Interviewer: How does a nanobody grip a mostly helical surface where a few greasy side chains lie among amides and charges? The target is an antitoxin VbhA domain-containing protein from Gammaproteobacteria.

Its sequence: MATKPKKPLVNPTPAIRNTDQRKNDLIVEMTDQAYMDGASHEEVGELQQQIKNGTYSSGDWERKVASWY

The starting nanobody: QVQLVESGGGLVQAGGSLRLSCAASRRDISLEVMAWFRQAPGKEREFVAKINRVDGSTTYGDSVKGRFTISRDNAEYLVYLQMDSLKPEDTAVYYCAASLLYLATDSEEDYSYWGQGTQVTVSS

Predicted complex (target, then binder):
Amino acid sequence: MATKPKKPLVNPTPAIRNTDQRKNDLIVEMTDQAYMDGASHEEVGELQQQIKNGTYSSGDWERKVASWY
Amino acid sequence: QVQLVESGGGLVQAGGSLRLSCAASRRDISLEVMAWFRQAPGKEREFVAKINRVDGSTTYGDSVKGRFTISRDNAEYLVYLQMDSLKPEDTAVYYCAASLLYLATDSEEDYSYWGQGTQVTVSS
């Protein structure tokens, strides 16, 4: 389990926690996919917020793209 | 891994100017927003400025509006903080930070990548 940095006075470079790293990895992957699918920056921003706040479910992006046609 | 490298810190007299630079080590990750934060001794880290790398829009903390300017050079993956009319209250370690999020705010939790910081000291 990743540890959260304590007060920043003694830790000038924040460490990425394991949970944060998994979210970051998913955000990178889905951001690239969304732009390849022709998403606007606003659509990418919404997707990223869903991943960040934990409301994104597997397949959600694919269902959204399918609704465009 | 993304590494951010700050430069340009130093000692300057009040009323003076400095320009900080931040370079990102990877160009294959879409870093949507870049920001500067600062931390003075004994204080919590404070938002200074952010720039959306795509559309260039900027936001500033209230304490620096009108004195500091954030800008970018997308071709070089560089972000700058021009600091004018410096005051002793601006003395702090300045951190460059980057976010994957297009809608990143002034909250430090939105920023996944951080530099080591550069010291700015403004003498009276």
């Amino acid at each position: 389990m990743a540890t959260k940095p304590k007060k920043p006075l003694v830790n000038p470079t924040p460490a990425i926690r394991n949970t944060d790293q998994r979210k970051n990895d998913l955000i990178v992957e889905m951001t690239d996919q969304a732009y390849m699918d022709g998403a606007s920056h606003e659509e990418v921003g919404e997707l990223q917020q869903q991943i960040k706040n934990g409301t994104y479910s597997s397949g959600d992006w694919e269902r959204k793209v399918a609704s465009w046609y | 891994q993304v590494q951010l490298v700050e430069s340009g810190g130093g000692l300057v007299q009040a009323g003076g100017s400095l320009r900080l630079s931040c370079a990102a080590s990877r160009r294959d990750i879409s870093l949507e927003v870049m920001a500067w934060f600062r931390q003075a001794p004994g204080k919590e880290r404070e938002f200074v400025a952010k720039i959306n790398r795509v559309d260039g829009s900027t936001t500033y903390g209230d304490s620096v509006k009108g004195r500091f300017t954030i800008s970018r050079d997308n071709a070089e993956y560089l972000v700058y903080l021009q600091m004018d009319s410096l005051k002793p209250e601006d003395t702090a370690v300045y951190y460059c930070a980057a976010s994957l999020l297009y809608l990143a705010t002034d909250s430090e939790e939105d920023y996944s990548y951080w530099g080591q910081g550069t010291q700015v000291t403004v003498s009276s």

Designer: Nothing here is measured in a lab; the structures are predicted, and each effect is judged from the computed interface. Numbering is sequential along each chain, not by an antibody scheme, and every swap is in the nanobody.

Interviewer: Glu32 hydrogen-bonds to target Tyr35, and Asp110 forms a salt bridge with target Lys52. What does Glu32→Leu/Asp110→Glu do?

Designer: The mutant ranks lower than the start, with no reliable binding pose. Leucine cannot make that hydrogen bond, and glutamate may misplace the charge.

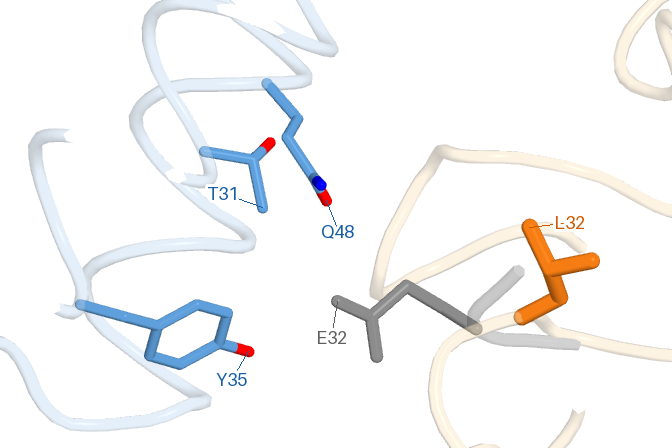
Glu32→Leu near target Tyr35, with the old side chain gray, the new one orange and target residues blue. Throughout, dashed lines are the polar contacts of just the one model drawn; only those that persist from model to model count as bonds in the text.

Interviewer: And Tyr102→Asn/Ser112→Leu? In CDR3, Tyr102 lies against target His41 and Gly45, while Ser112 hydrogen-bonds to target Asn24.

Designer: Predicted affinity falls. The placement is uncertain, but losing either the ring or the serine hydroxyl could be responsible.

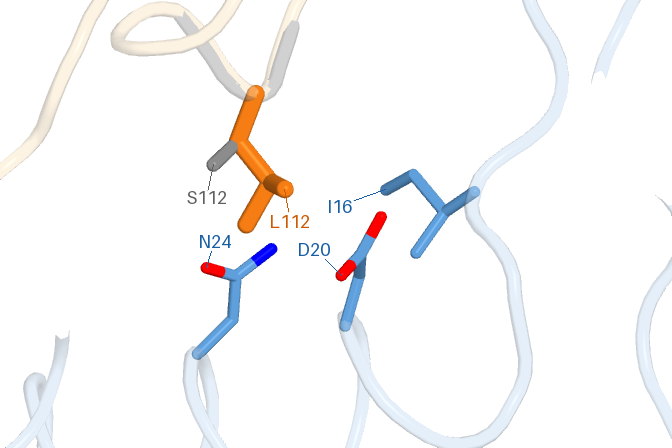
Ser112→Leu near target Ile16, Asp20 and Asn24.

Interviewer: Ile29 touches target Val28, and Leu100 covers target Asn24, Ile27 and Val28. How about Ile29→Val/Leu100→Tyr?

Designer: It underperforms in silico and finds no convincing fit. Tyrosine may be the wrong shape for this largely aliphatic patch.

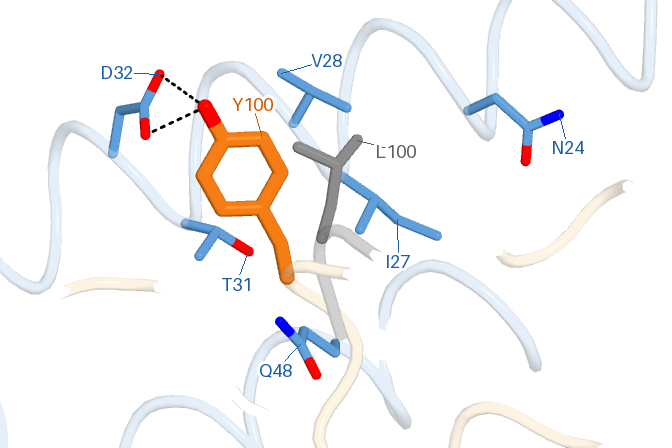
Leu100→Tyr near target Asn24, Ile27 and Val28.

Interviewer: Val54→Asn/Ser112→His changes CDR2's contact with target His41 and the partner of target Asn24. What happens?

Designer: It is predicted to bind more weakly. With no trustworthy contacts, I cannot separate added polarity at 54 from added bulk at 112.

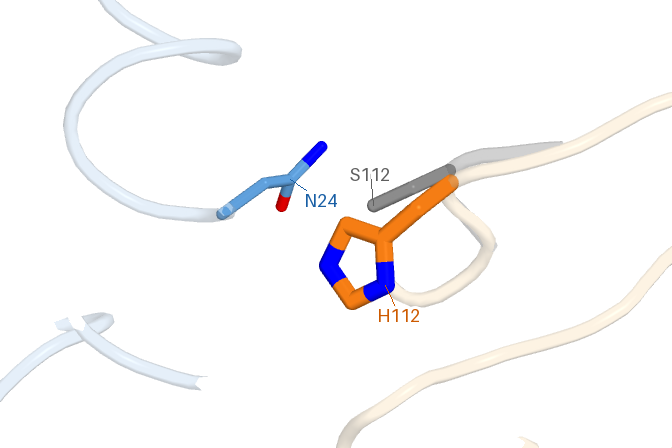
Ser112→His beside target Asn24.

Interviewer: Leu101 rests on target Gln48 and Lys52, next to Tyr102 on target His41. What of Leu101→Ile/Tyr102→Asp?

Designer: That ranks lower, without a clear pose. Aspartate might be unwelcome near target Glu42, or isoleucine's branching might disturb the loop.

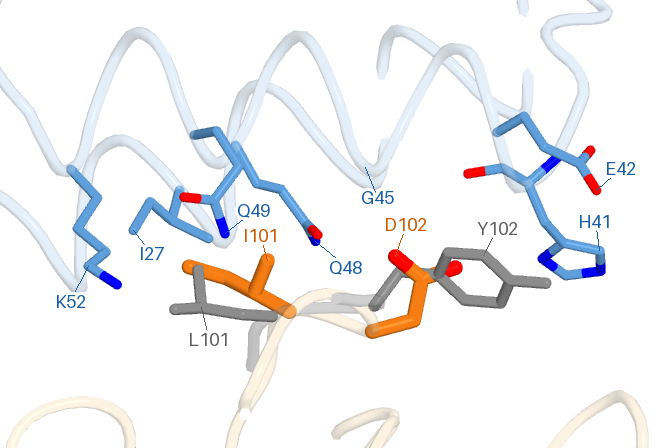
Leu101→Ile/Tyr102→Asp near target His41, Glu42, Gln48 and Lys52.

Interviewer: And Leu100→Val/Ser112→Thr, where both original residues meet target Asn24?

Designer: The pair is predicted to diminish binding. The geometry is unresolved, though valine may be too short to cover the patch.

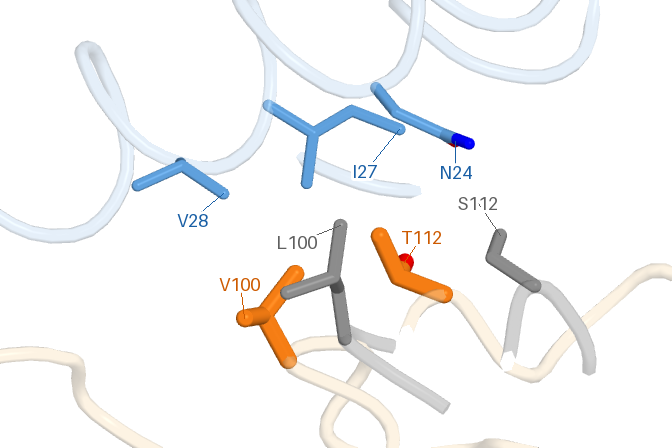
Leu100→Val/Ser112→Thr near target Asn24, Ile27 and Val28.

Interviewer: Leu103 sits over target Gly45. How does Leu103→Arg/Ser112→Gln fare, which also replaces the serine at target Asn24?

Designer: Predicted affinity falls, so the start remains the best design so far. No dependable pose emerges; the exposed backbone at glycine may prefer a nonpolar cover.

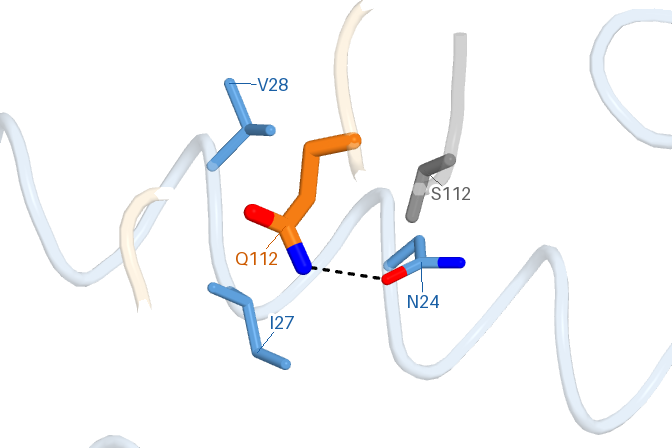
Ser112→Gln near target Asn24, Ile27 and Val28.

Interviewer: What about Glu32→His/Tyr111→Phe? Glu32 bonds to target Tyr35, while Tyr111 has no lasting target contact.

Designer: It ranks higher and becomes the best design so far. His32 both hydrogen-bonds to Tyr35 and lies against it, a plausible gain, though Phe111 could act indirectly. The pose shifts, and Leu100 loses target Asn24.

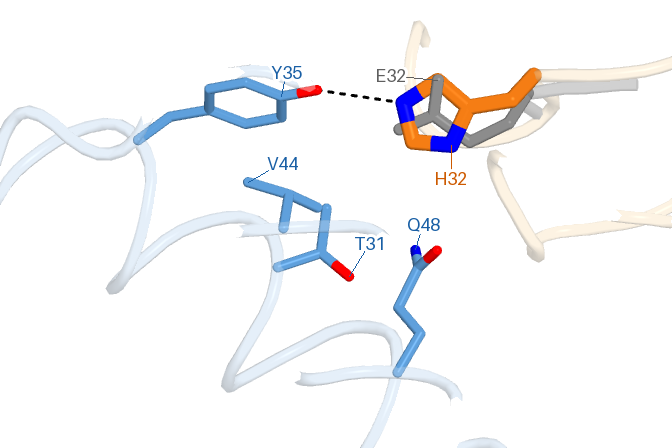
Glu32→His near target Thr31, Tyr35 and Val44.

Interviewer: From there, Leu100→Met/Leu101→Ile? Together these leucines touch target Ile27, Val28, Gln48 and Lys52.

Designer: Predicted affinity falls sharply, leaving no credible pose. Both replacements are hydrophobic, which suggests that shape matters too.

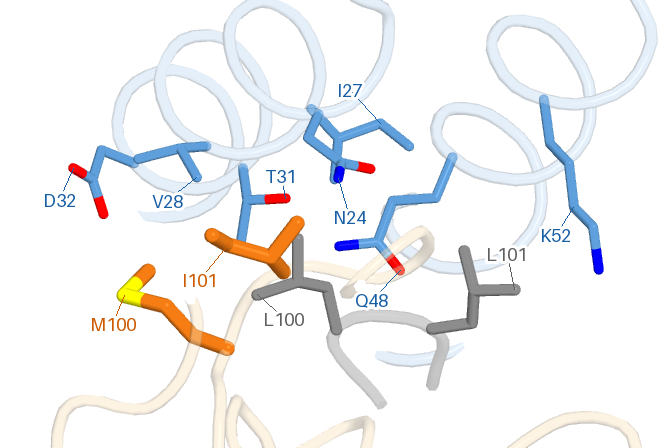
Leu100→Met/Leu101→Ile near target Ile27, Val28, Gln48 and Lys52.

Interviewer: His32→Glu/Leu100→Phe alters the contacts with target Tyr35, Ile27 and Val28. The result?

Designer: It ranks far lower and cannot be placed reliably. Losing histidine's packing, crowding the leucine site, or both might explain it.

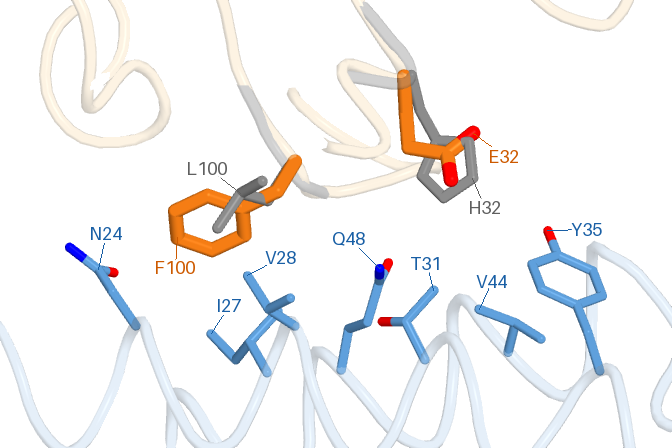
His32→Glu/Leu100→Phe near target Ile27, Val28 and Tyr35.

Interviewer: Arg26 has no consistent target partner, and Asp110 pairs with target Lys52. What does Arg26→Ile/Asp110→Met give?

Designer: It is predicted to bind far more weakly. Its contacts are uncertain, but methionine cannot form a salt bridge, a likely cost.

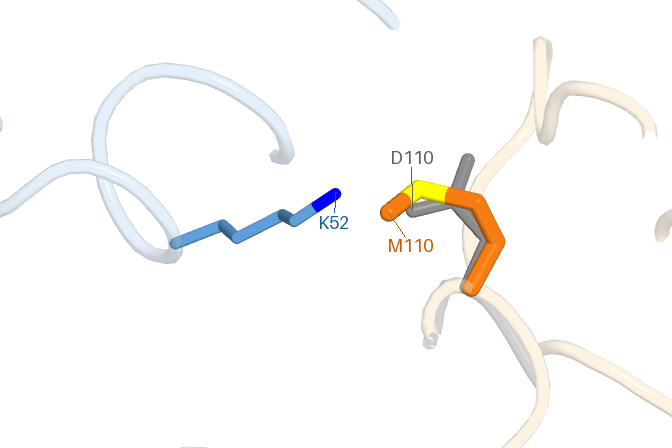
Asp110→Met beside target Lys52.

Interviewer: And Leu101→Ser/Leu103→His, replacing leucines that span target Ile27, Gly45, Gln48 and Lys52?

Designer: This mutant underperforms badly in silico, with no settled pose. The polar replacements probably sacrifice nonpolar packing along the helix.

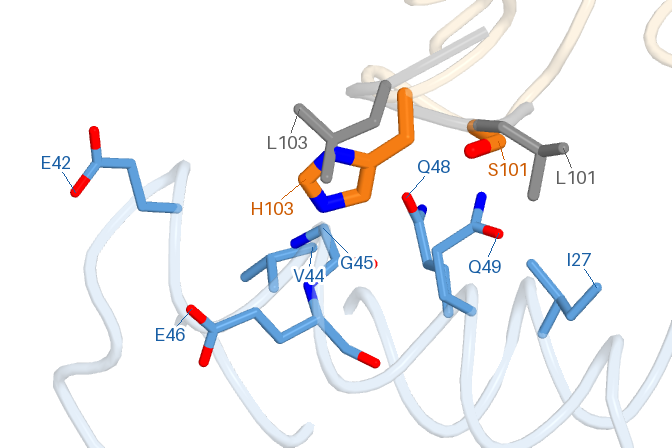
Leu101→Ser/Leu103→His near target Ile27, Gly45 and Gln48.

Interviewer: Ser30 grazes target Thr31 and Asp32, and Glu109 makes no stable contact. What about Ser30→Ile/Glu109→Asp?

Designer: Predicted affinity rises greatly, and both swaps carry forward. Ile30 presses against target Tyr35, and Asp109 brushes target Lys52. In the shifted pose, Leu100 and Ser112 engage target Asn24 again. Extra packing on Tyr35 may be the reason, but neither swap is tested alone.

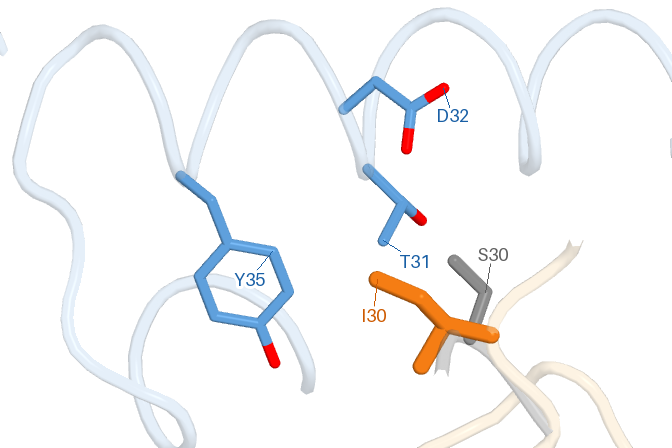
Ser30→Ile near target Thr31, Asp32 and Tyr35.

Interviewer: Now Ile29 skims target Val28, and Tyr102 covers target His41, Glu42 and Gly45. What does Ile29→Val/Tyr102→Asp do?

Designer: It ranks far below the best design so far. Val29 still skims Val28, and Asp102 hydrogen-bonds to target Tyr35 and Gln48. The pose moves, with target His41 gaining His32 and losing Val54. New hydrogen bonds apparently cannot replace the ring's coverage.

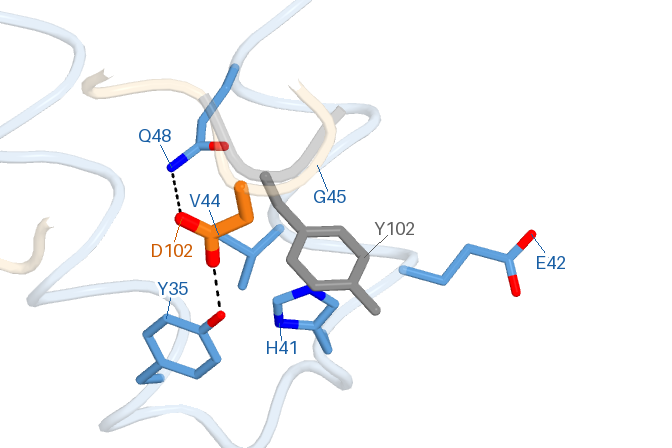
Tyr102→Asp near target Tyr35, His41 and Gln48.

Interviewer: And Asp110→Tyr/Phe111→Glu? Of these, only Asp110 has a steady partner, target Lys52.

Designer: The pair is predicted to diminish binding severely, and no firm pose remains. Losing the salt bridge may hurt, as may a charge at 111.

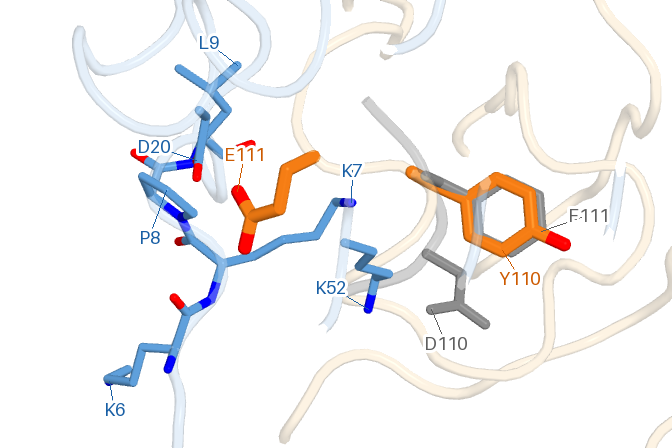
Asp110→Tyr/Phe111→Glu near target Lys6, Asp20 and Lys52.

Interviewer: His32 meets target Tyr35, and Leu103 covers target Gly45 and Gln49. How does His32→Pro/Leu103→Gly fare?

Designer: Predicted affinity falls steeply. The arrangement is unclear, but both swaps remove contacting groups and could change loop shape.

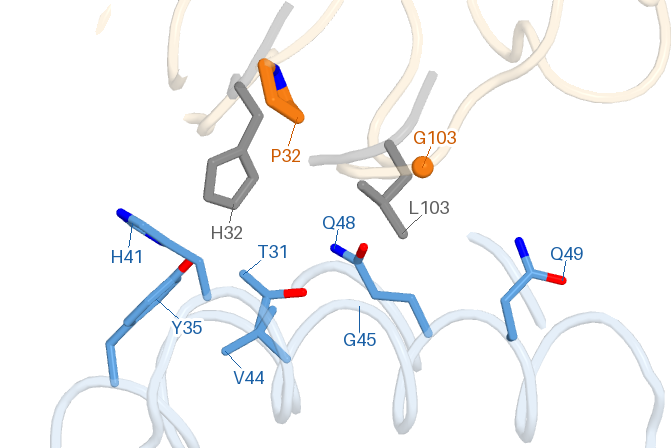
His32→Pro/Leu103→Gly near target Tyr35, Gly45 and Gln49.

Interviewer: Tyr102→Trp/Phe111→Tyr changes the ring over target His41, Glu42 and Gly45, plus one with no regular contact. What follows?

Designer: It ranks about the same and is not kept. Trp102 retains His41, Gly45 and the backbone hydrogen bond to target Gln48, though not Glu42, and Leu100 loses target Asn24. Another aromatic seems acceptable at 102.

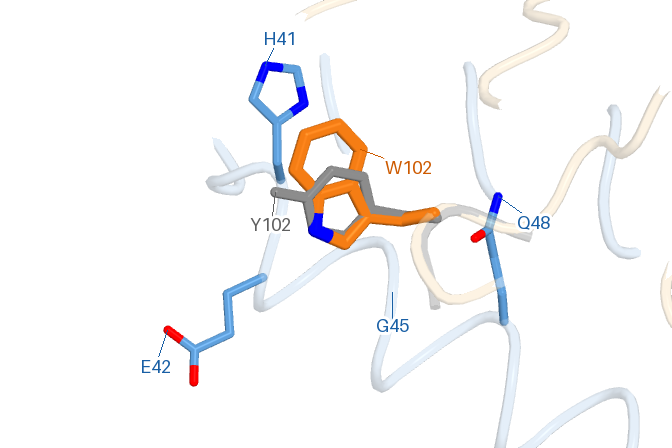
Tyr102→Trp near target His41, Glu42, Gly45 and Gln48.

Interviewer: What about Leu103→Trp/Ser112→Gln, at the leucine on target Gly45 and Gln49 and the serine on target Asn24?

Designer: It is predicted to bind much more weakly. Trp103 adds target Gln48, while Gln112 keeps the hydrogen bond and reaches target Ile27 and Val28. Those contacts don't explain the drop, but the pose is different, perhaps forced by bulk.

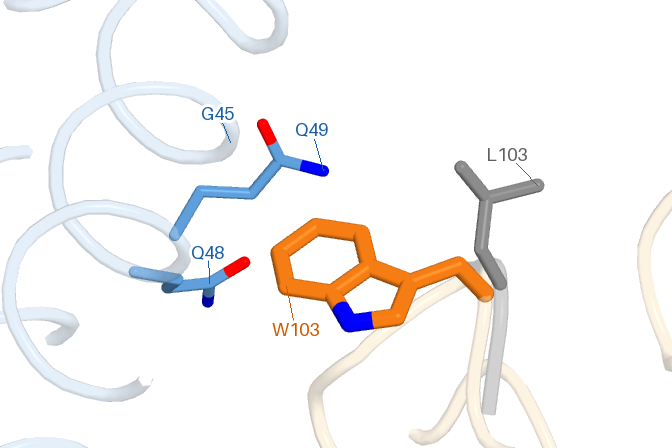
Leu103→Trp near target Gly45, Gln48 and Gln49.

Interviewer: And Leu103→Phe/Ser112→Asp, starting from those same contacts?

Designer: Predicted affinity is essentially unchanged, and neither swap is kept. Phe103 lies on target Glu42 and Gly45, Asp112 only brushes target Asn24, and Ile29 settles against target Val28. That packing may offset the lost hydrogen bond.

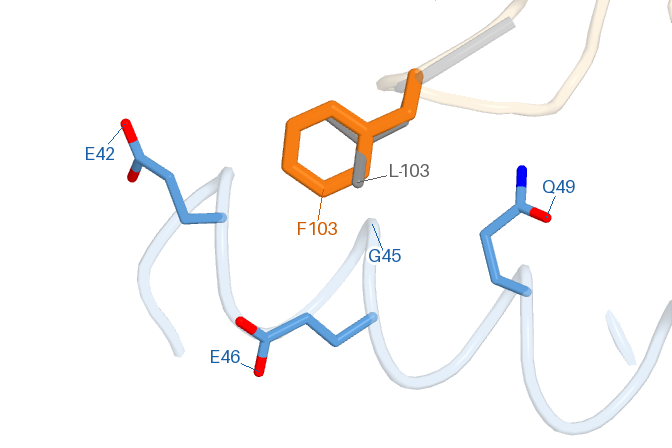
Leu103→Phe near target Glu42, Gly45 and Gln49.

Interviewer: Which design is best overall?

Designer: The one carrying Ser30→Ile/Glu32→His/Glu109→Asp/Tyr111→Phe. It ranks far higher than the start, although confidence in its predicted interface is only moderate.

Its sequence: QVQLVESGGGLVQAGGSLRLSCAASRRDIILHVMAWFRQAPGKEREFVAKINRVDGSTTYGDSVKGRFTISRDNAEYLVYLQMDSLKPEDTAVYYCAASLLYLATDSEDDFSYWGQGTQVTVSS

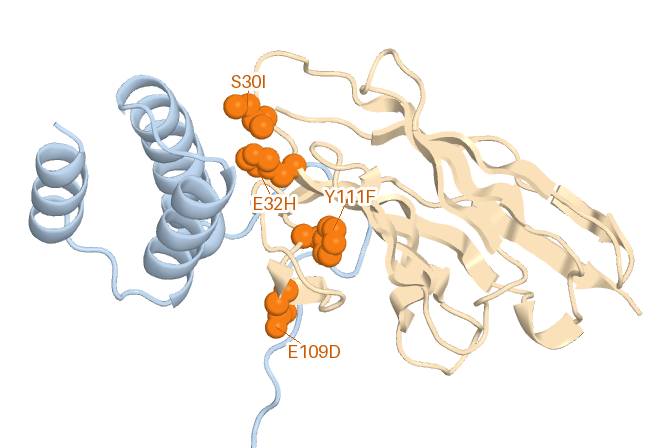
The final complex, with the target pale blue, the nanobody pale orange and side chains that differ from the start as orange spheres.

Interviewer: What does this target want from a binder?

Designer: The predictions favor a nonpolar CDR3 stretch across the helices. That means leucine at 100 on target Ile27 and Val28, leucine at 101 on target Gln48 and Lys52, tyrosine or tryptophan at 102 on target His41, and leucine or phenylalanine at 103 over target Gly45. The backbone at 100 and 102 hydrogen-bonds to target Gln48.

Around that core, they favor CDR1's Ile30 and His32 on target Tyr35, Val54 on target His41, Asp110 paired with target Lys52, and serine or aspartate at 112 beside target Asn24. They disfavor reshaping the leucines at 100 and 101, small polar residues at 102, polar residues, glycine or tryptophan at 103, replacing Asp110, and bulk at 112. Since every mutant carries two swaps, each single-position preference remains an inference.